The antibody Fv in this run covered a patch of IscA, an iron-binding Fe-S cluster assembly protein from Clostridiaceae, made up mainly of a short helix, a neighbouring loop and the C-terminal tail. Every structure and binding effect described here was predicted, and none was measured.

Target sequence: MEVKMDQTTYEYVKKKGGKISIDLMIPKGCCGGSMIPNIIFNHPPEKKMFKFHKLTYEDLEIYVDKVMDFRDNMVELKLKKKMLIKDIELPTLQLL

Starting Fv: VH: QVQLVQSGAEVKKPGASVKVSCKAFGYNFLIHKLHWVRQAPGQGLEWVGWISPLSGNTRYAQKFQGRVTMTRDTSISTAYMELSRLRSDDTAVYYCARTRYGDDTFLESWGQGTMVTVSS VL: DIQMTQSPSSVSASVGDRVTIACQASQYISNGLNWYQQRPGKAPQLLIYAADNLESGVPSRFSGSGSGTDFTLTINSLQPEDFATYYCQQGFTDPWTFGGGTKLEIK

Folding the sequences together gives this model.
């Protein structure tokens, strides 16, 4: 599984500590069981570490939940700024 | 009832190819990865790889890279594993097995297995 | 690749005995260790997942323990239907790997 990102996204993750974890969650009280991406700028909790792929992009550590499915088995991270809010999007993520 | 039903036994000569099918029943075929595991007679279990029915993505163990192809037909909830350039040491029972939704770290349900015999 | 070393390779025991099977990973695998039972002529069946979680429908005489690299499957009060081969498997990293198996023979 490969990781891809532009320079702006790389610098943002590095500024946040150089580690990012990505899994799926069901929003409480919303959307009837649809899952959405959940992002934390750290490694996963030790008890959950076995559920993640540990990937490397240059000096960054990228943890991706094994259940997540990405187009061409390639994880793309993209920093998006919308109305002064910064967020990491996953353009290649496949969801039902 | 979750069920994985595999195609029947096959006898092949060295150098041939074999294609094993695995038809899924009783669950949403798209949301569970399928793994293939083989077992040579009297021996242990060996992981071959997985396919995601949703995307068609695959991952193969390095020893099978270049000889194995995993595919699926989502219209009939069926996965396939094709192994080419068969050798006598490919003689084994081939299993398909499904993960649990939300957890791709273990194999919850197994097919009955398909015996593939490679002999001169 | 992560090597899974399983011991003993075989054991003979009587009904009612307590049997312990060990599995050691060559590298750290957190709680990513699973146990399967395979009866003669049958497909494997999941017993325990994530080191110590009992799969639904599995009798409570089966238990798992361990984390990191050292794991144990225990069968308390062995029953005749427990005659089978037992495999550990790591699901921590690709390629997934299995232990060599432990054949349990009932005296």
């Amino acid at each position: 599984m490969e990781v891809k990102m532009d320079q702006t996204t790389y610098e943002y993750v590095k500024k946040k500590g150089g580690k990012i974890s990505i899994d799926l969650m069901i929003p409480k009280g919303c959307c009837g069981g649809s899952m959405i991406p959940n992002i934390i700028f750290n490694h996963p909790p030790e008890k959950k570490m076995f559920k993640f792929h540990k990937l490397t992009y240059e000096d960054l550590e990228i943890y991706v939940d094994k259940v997540m499915d990405f187009r061409d088995n390639m994880v793309e991270l993209k920093l998006k700024k919308k109305m002064l809010i910064k967020d990491i999007e996953l353009p290649t993520l496949q969801l039902l | 009832q979750v069920q994985l039903v595999q195609s029947g036994a096959e006898v092949k000569k060295p150098g041939a190819s074999v294609k094993v099918s695995c038809k899924a029943f009783g669950y949403n075929f798209l949301i569970h990865k399928l793994h293939w595991v083989r077992q040579a007679p009297g021996q242990g279990l060996e992981w071959v790889g997985w396919i995601s029915p949703l995307s068609g993505n695959t991952r193969y163990a390095q020893k099978f890279q270049g000889r194995v192809t995993m595919t699926r037909d989502t219209s009939i909830s069926t996965a396939y594993m094709e192994l080419s350039r068969l050798r006598s040491d490919d003689t084994a029972v081939y299993y398909c097995a499904r993960t649990r939704y939300g957890d791709d770290t273990f194999l919850e349900s197994w097919g009955q297995g398909t015996m593939v015999t490679v002999s001169s | 690749d992560i090597q899974m070393t399983q011991s003993p390779s075989s054991v003979s025991a009587s009904v009612g005995d307590r049997v312990t099977i060990a599995c050691q990973a060559s590298q750290y695998i957190s709680n990513g260790l699973n146990w399967y039972q395979q009866r003669p002529g049958k497909a494997p069946q999941l017993l325990i997942y994530a080191a110590d979680n009992l799969e639904s429908g599995v009798p409570s005489r089966f238990s798992g323990s361990g984390s990191g690299t050292d794991f144990t499957l225990t069968i308390n009060s062995l029953q005749p239907e427990d005659f089978a081969t037992y495999y550990c498997q790591q699901g921590f990293t690709d390629p997934w790997t299995f232990g060599g198996g432990t054949k349990l023979e009932i005296k």

Residues are numbered sequentially along each chain, not by an antibody scheme. Antibody residues carry VH or VL, and the others belong to the target.

At the start, the VL loops gathered around Phe50 on the target's helix, while CDR-H3 reached both Phe50 and Lys51. Both chains met Lys66 in the target's loop, CDR-H2 hydrogen bonded to Asp69 further along it, and CDR-H1 rested against Leu96 in the tail. This design was the first running best.

Round 1 changed VH Lys33 to Glu in CDR-H1, where the lysine had donated a hydrogen bond to the backbone of target Lys66. By the model, the variant was much less likely to bind, and it was dropped. No reliable pose emerged, but the chemistry suggested a reason: a carboxylate cannot donate to a backbone carbonyl, and it would bring negative charge near Asp69.

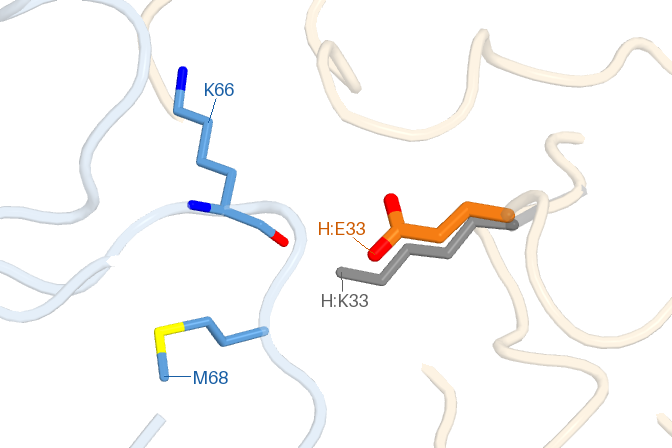
VH Lys33 to Glu is laid onto the earlier pose near target Lys66 and Met68, with the old side chain gray, the new one orange and target residues blue. Throughout, dashed lines are the polar contacts of just the one model drawn; some don't hold up in repeat predictions, and the text doesn't count them.

Round 2 combined VH Lys33 to Arg with VH Ser52 to Gly, replacing hydrogen-bond partners of the Lys66 backbone and Asp69, respectively. The model judged the pair less likely to bind than the running best and could not place it with confidence. Arginine kept the charge but may have fitted poorly, while glycine gave up the hydroxyl. Either could have been responsible.

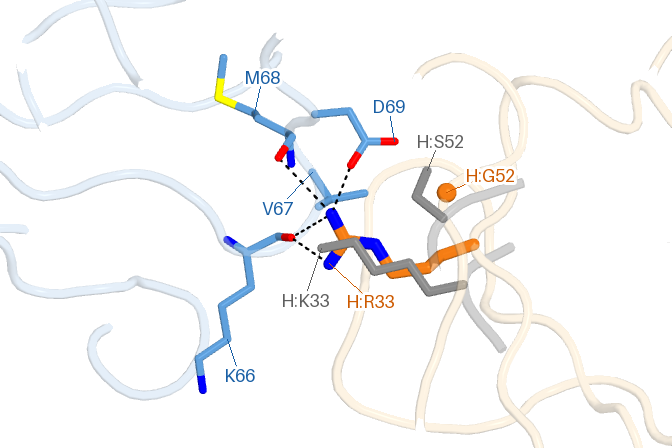
VH Lys33 to Arg and VH Ser52 to Gly are shown beside target Lys66 through Asp69.

In round 3, VH Lys33 to Asn came with VL Tyr28 to Lys. The old lysine had bonded to the Lys66 backbone, and the CDR-L1 tyrosine had lain against Glu46 and hydrogen bonded to it. Binding was predicted to be less likely, with no dependable structure. Asparagine may have been too short to stand in for lysine, and a positive charge near Glu46 need not have made up for the lost ring.

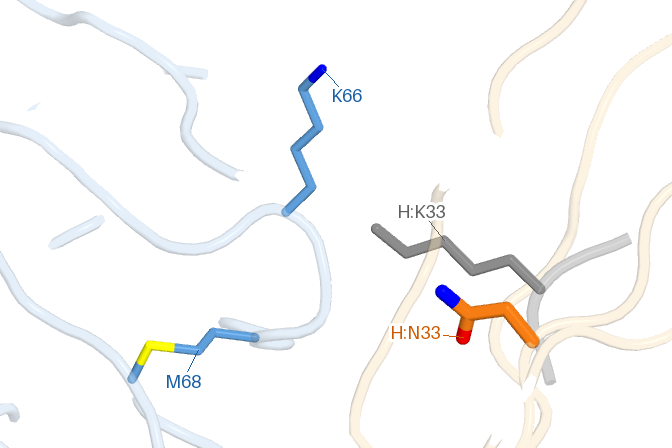
VH Lys33 to Asn appears with target Lys66 and Met68.

Round 4 took VH Thr105 to Leu, at a CDR-H3 position nestled against Phe50 and Lys51. This mutation alone made binding far less likely in the model and left the pose uncertain. A greasier residue can look attractive beside a phenylalanine, but leucine probably needed more room than the helix allowed.

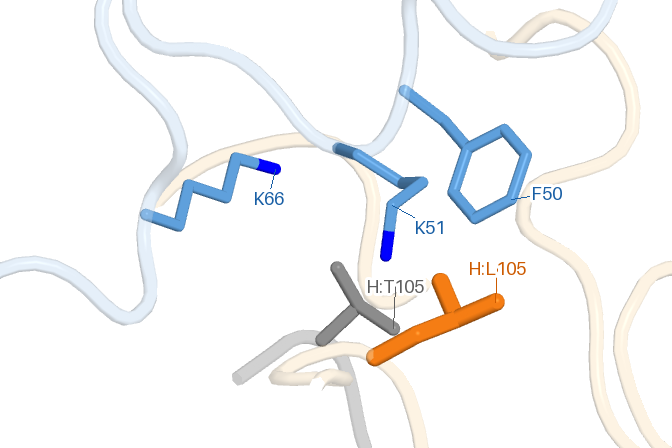
VH Thr105 to Leu is shown among target Phe50, Lys51 and Lys66.

Round 5 paired VH Asn57 to Gln with VL Asn31 to Ala. The CDR-H2 asparagine had hydrogen bonded to Asp69 and the Phe70 backbone while touching Asn73, and the CDR-L1 asparagine had leaned on Phe50. The variant came out less likely to bind, by the model, and its placement was unresolved. An extra methylene may have pushed the VH amide past its partners, though the alanine could also have contributed.

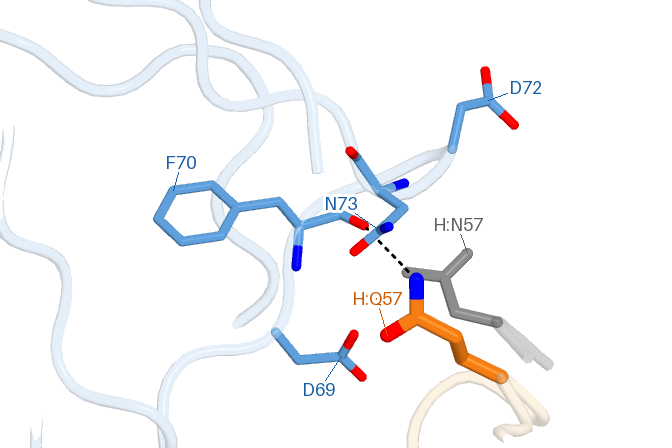
VH Asn57 to Gln is drawn with target Asp69, Phe70 and Asn73.

Round 6 tried VH Lys33 to Glu together with VL Phe92 to Tyr. Both old residues had hydrogen bonded to Lys66, the CDR-L3 phenylalanine through its backbone, with its ring against Phe50. The model rated this design much less likely to bind and found no convincing pose. The glutamate had been similarly costly alone, so little could be learned about the tyrosine except that it offered no rescue.

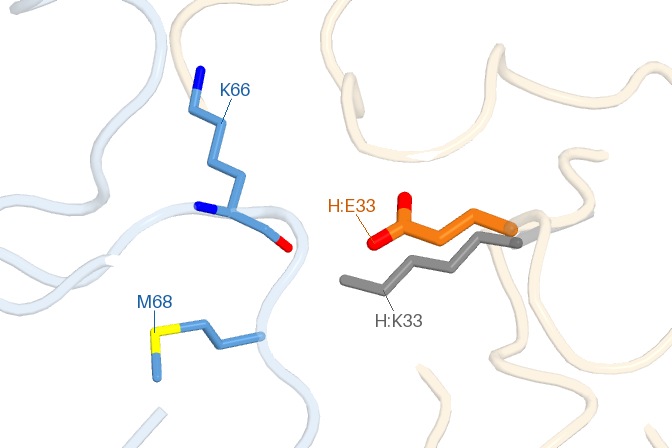
VH Lys33 to Glu is overlaid on the earlier pose beside target Lys66 and Met68.

Round 7 changed VH Leu30 to Ile, at a contact with Leu96, and VH Ser52 to Tyr, at a hydrogen bond to Asp69. Binding became far less likely according to the model, and no new contacts could be trusted. A large ring in place of a small serine could have crowded the target's loop, although its effect was not separated from that of the isoleucine.

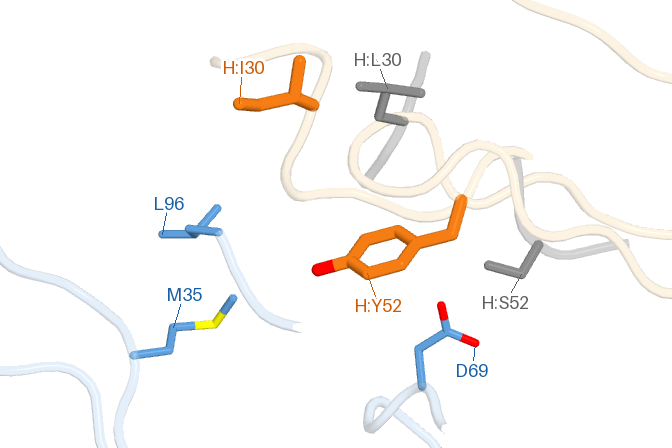
VH Ser52 to Tyr and VH Leu30 to Ile appear with target Met35, Asp69 and Leu96.

Round 8 brought VH Asn57 to His and VL Ile29 to Val. The asparagine had engaged Asp69, Phe70 and Asn73, whereas the isoleucine had only grazed Phe50. By the model, the result was much less likely to bind, with no settled pose, so the starting design remained the running best. A rigid imidazole may have missed the amide's hydrogen bonds, or the smaller valine may have loosened CDR-L1.

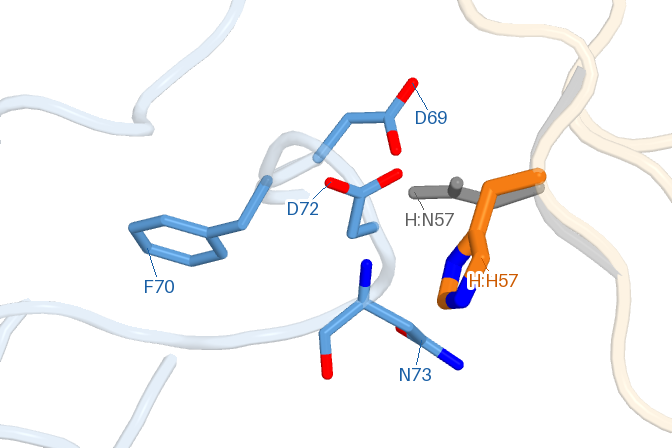
VH Asn57 to His is laid onto the earlier pose near target Asp69, Phe70 and Asn73.

Round 9 changed only VL Phe92 to Met, where the ring had met Phe50 and the backbone had bonded to Lys66. The model found this variant more likely to bind, and it became the running best. Methionine kept both interactions, so the contacts alone did not explain the gain. Its flexible side chain may have settled around Phe50 more comfortably than a rigid ring.

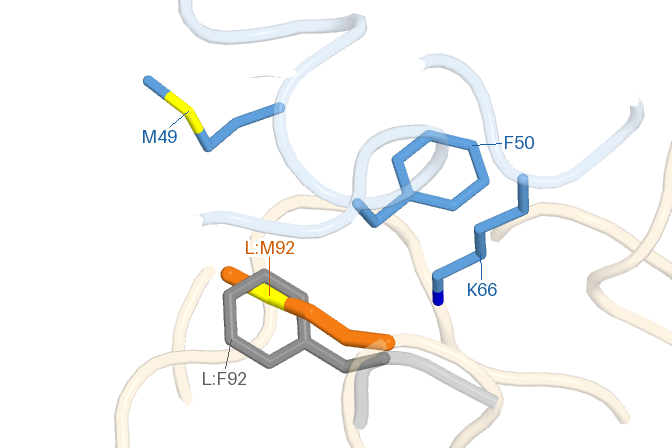
VL Phe92 to Met is shown with target Met49, Phe50 and Lys66.

Round 10 took VL Asn31 to Asp, at another contact with Phe50. The variant was far less likely to bind in the model, gave no reliable pose and was discarded. The two side chains are nearly the same shape, which pointed to charge. A carboxylate would probably be costly to shield from water against an aromatic ring, particularly with Glu46 on the same helix.

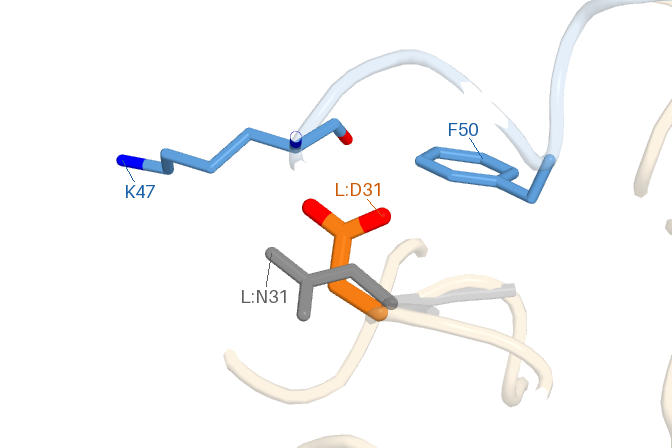
VL Asn31 to Asp is overlaid on the earlier pose beside target Lys47 and Phe50.

Round 11 introduced VH Leu54 to Tyr and VL Asn31 to Phe, whose old side chains had touched Gln94 and Phe50, respectively. The model made this pair less likely to bind, and neither mutation was kept. The tyrosine spread across Gln94, Leu95 and Leu96, and the phenylalanine reached Lys47 as well as Phe50. Elsewhere, however, VL Ala50 lost touch with Phe50, and the VH Ser55 backbone lost a hydrogen bond to Asp69. The added bulk may have displaced neighbours that already fitted.

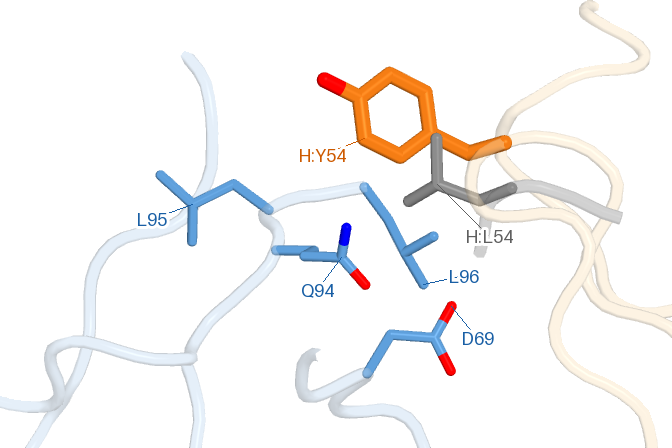
VH Leu54 to Tyr is drawn with target Asp69, Gln94, Leu95 and Leu96.

Round 12 changed VH Asp103 to Gly in CDR-H3, where the aspartate had formed a salt bridge with Lys51. Binding was predicted to be much less likely, and the complex could not be placed confidently. Loss of the charge pair was the simplest explanation, though glycine might also have made the loop too mobile.

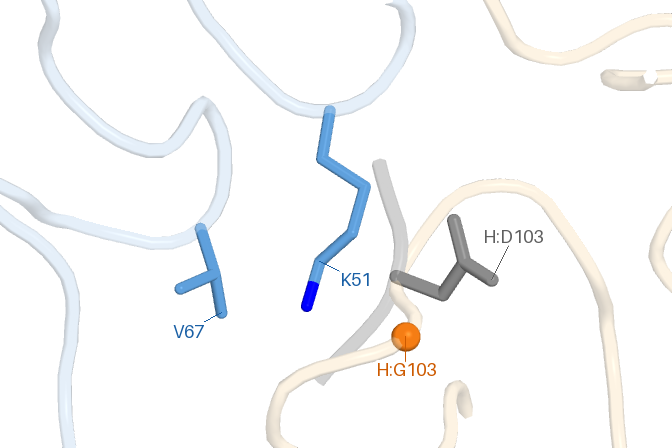
VH Asp103 to Gly appears with target Lys51 and Val67.

Round 13 combined VH His32 to Gln with VL Asn31 to Ser. The histidine had made no consistent target contact, while the asparagine had rested on Phe50. By the model, this design was more likely to bind, and both mutations joined the running best. Serine still touched Phe50, and glutamine found no steady partner. A smaller neutral residue may have suited the ring, or glutamine may have helped shape CDR-H1, but the contacts did not decide between them.

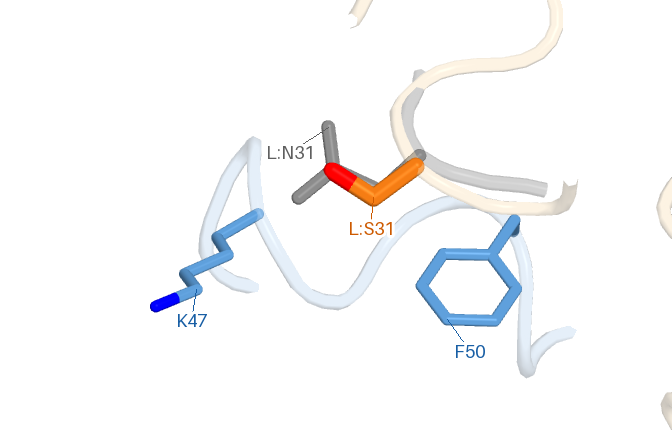
VL Asn31 to Ser is shown beside target Lys47 and Phe50.

Round 14 tried VH Ile31 to Leu and VH Trp50 to Gln. The isoleucine had sat against Leu96, and the tryptophan had only brushed Asn73. The model rated the variant more likely to bind, making it the running best. Leucine kept the Leu96 contact, and glutamine had no lasting contact with the target.

The larger change was at VH Lys33, which moved its hydrogen bond from the backbone of Lys66 to that of Val67, lay against Val67 and gained a salt bridge with Asp69. Meanwhile, VH Asn57 lost its bond to Asp69. Removing the bulky indole may have let the lysine reach the acid, although neither mutation was tested alone here.

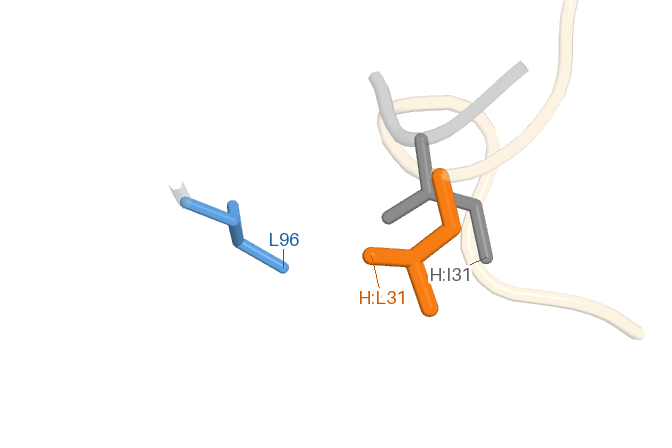
VH Ile31 to Leu is drawn with target Leu96.

Round 15 took VL Gly32 to Lys, at a CDR-L1 position in glancing contact with Phe50. The model judged binding far less likely and offered no trustworthy pose, so glycine stayed. There was probably little space for a long side chain here, and its charge would have approached a helix already rich in lysine.

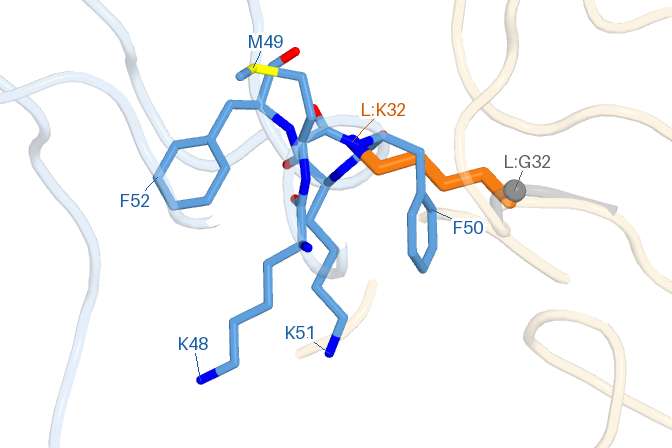
VL Gly32 to Lys is laid onto the earlier pose alongside target Lys48 through Phe52.

Round 16 tested VH Leu54 to Tyr by itself, with the leucine now lying against Leu95 and Leu96. The variant was about as likely to bind as the running best, by the model, and was not adopted. Tyrosine kept those contacts, added Gln94 and hydrogen bonded to the Leu95 backbone, perhaps merely replacing bonds to water. This cast suspicion on VL Phe31 for the loss in round 11, though the surrounding design had since changed.

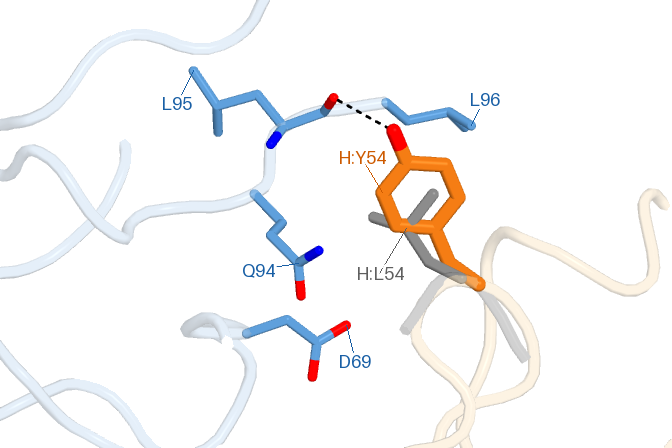
VH Leu54 to Tyr appears near target Asp69 and Gln94 through Leu96.

Round 17 paired VH Leu31 to Ile, a reversion at the Leu96 contact, with VH Ser55 to Gly, where serine had touched and hydrogen bonded to Asp69. The predicted likelihood of binding hardly moved, and the running best stood. Isoleucine still met Leu96, while glycine only skimmed Gln94. Unless the two effects cancelled, the hydroxyl was dispensable, perhaps because VH Lys33 and VH Ser52 could satisfy Asp69.

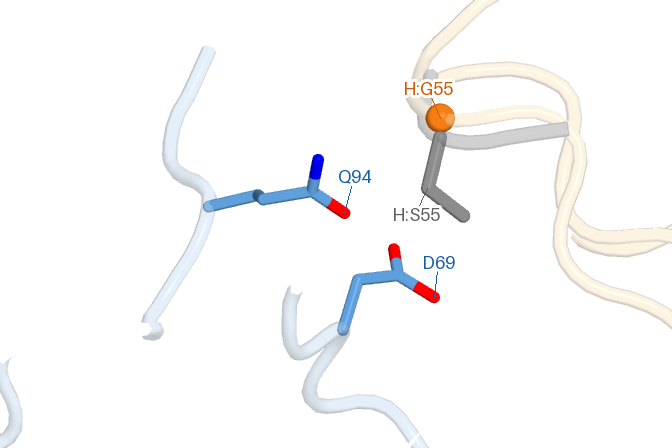
VH Ser55 to Gly is shown with target Asp69 and Gln94.

Round 18 changed VL Ser31 to Lys, where serine had lain against Phe50. The model found binding about equally likely, so serine was retained. Lysine also rested on Phe50, presumably through its methylenes, while VH Tyr101 lost a hydrogen bond to the Gly33 backbone. Tolerance of this long, positive residue supported the idea that aspartate had suffered for its negative charge.

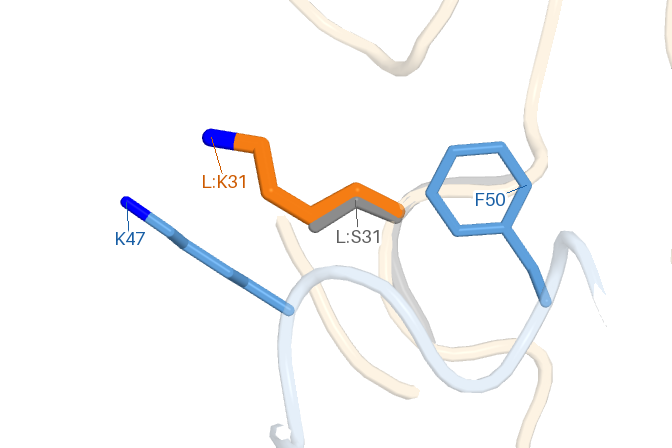
VL Ser31 to Lys is drawn beside target Lys47 and Phe50.

The best design overall came from round 14 and carried VH Ile31 to Leu, VH His32 to Gln, VH Trp50 to Gln, VL Asn31 to Ser and VL Phe92 to Met. By the model, it was far more likely to bind than the starting Fv, and its interface was predicted with confidence.

Final Fv: VH: QVQLVQSGAEVKKPGASVKVSCKAFGYNFLLQKLHWVRQAPGQGLEWVGQISPLSGNTRYAQKFQGRVTMTRDTSISTAYMELSRLRSDDTAVYYCARTRYGDDTFLESWGQGTMVTVSS VL: DIQMTQSPSSVSASVGDRVTIACQASQYISSGLNWYQQRPGKAPQLLIYAADNLESGVPSRFSGSGSGTDFTLTINSLQPEDFATYYCQQGMTDPWTFGGGTKLEIK

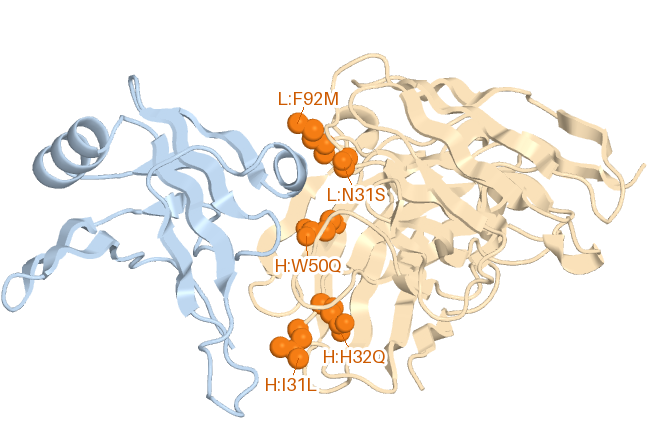
The whole final complex is shown with the target pale blue, the binder pale orange and the side chains that differ from the start as orange spheres.

At the target's helix, the predictions favored a close fit around Phe50, with flexible, hydrophobic VL Met92, small VL Ser31 and VL Gly32, and compact VH Thr105. They also favored an acid at VH position 103 to pair with Lys51, while VL Tyr28 and VL Ser30 supplied hydrogen bonds to Glu46. Along the loop, the preferred design placed positive VH Lys33 and the small hydroxyl of VH Ser52 at Asp69, the amide of VH Asn57 at Phe70 and Asn73, and the CDR-L3 backbone at Lys66. At the tail, aliphatic residues at VH positions 30, 31 and 54 appeared sufficient to cover Leu95 and Leu96.

The predictions argued most clearly against acids at VH position 33 or VL position 31, larger side chains at VH position 105 or VL position 32, and removal of VH Asp103. Extra contacts from a bigger ring brought no predicted benefit in themselves. The favored designs kept the charged anchors and adjusted the neutral side chains around them.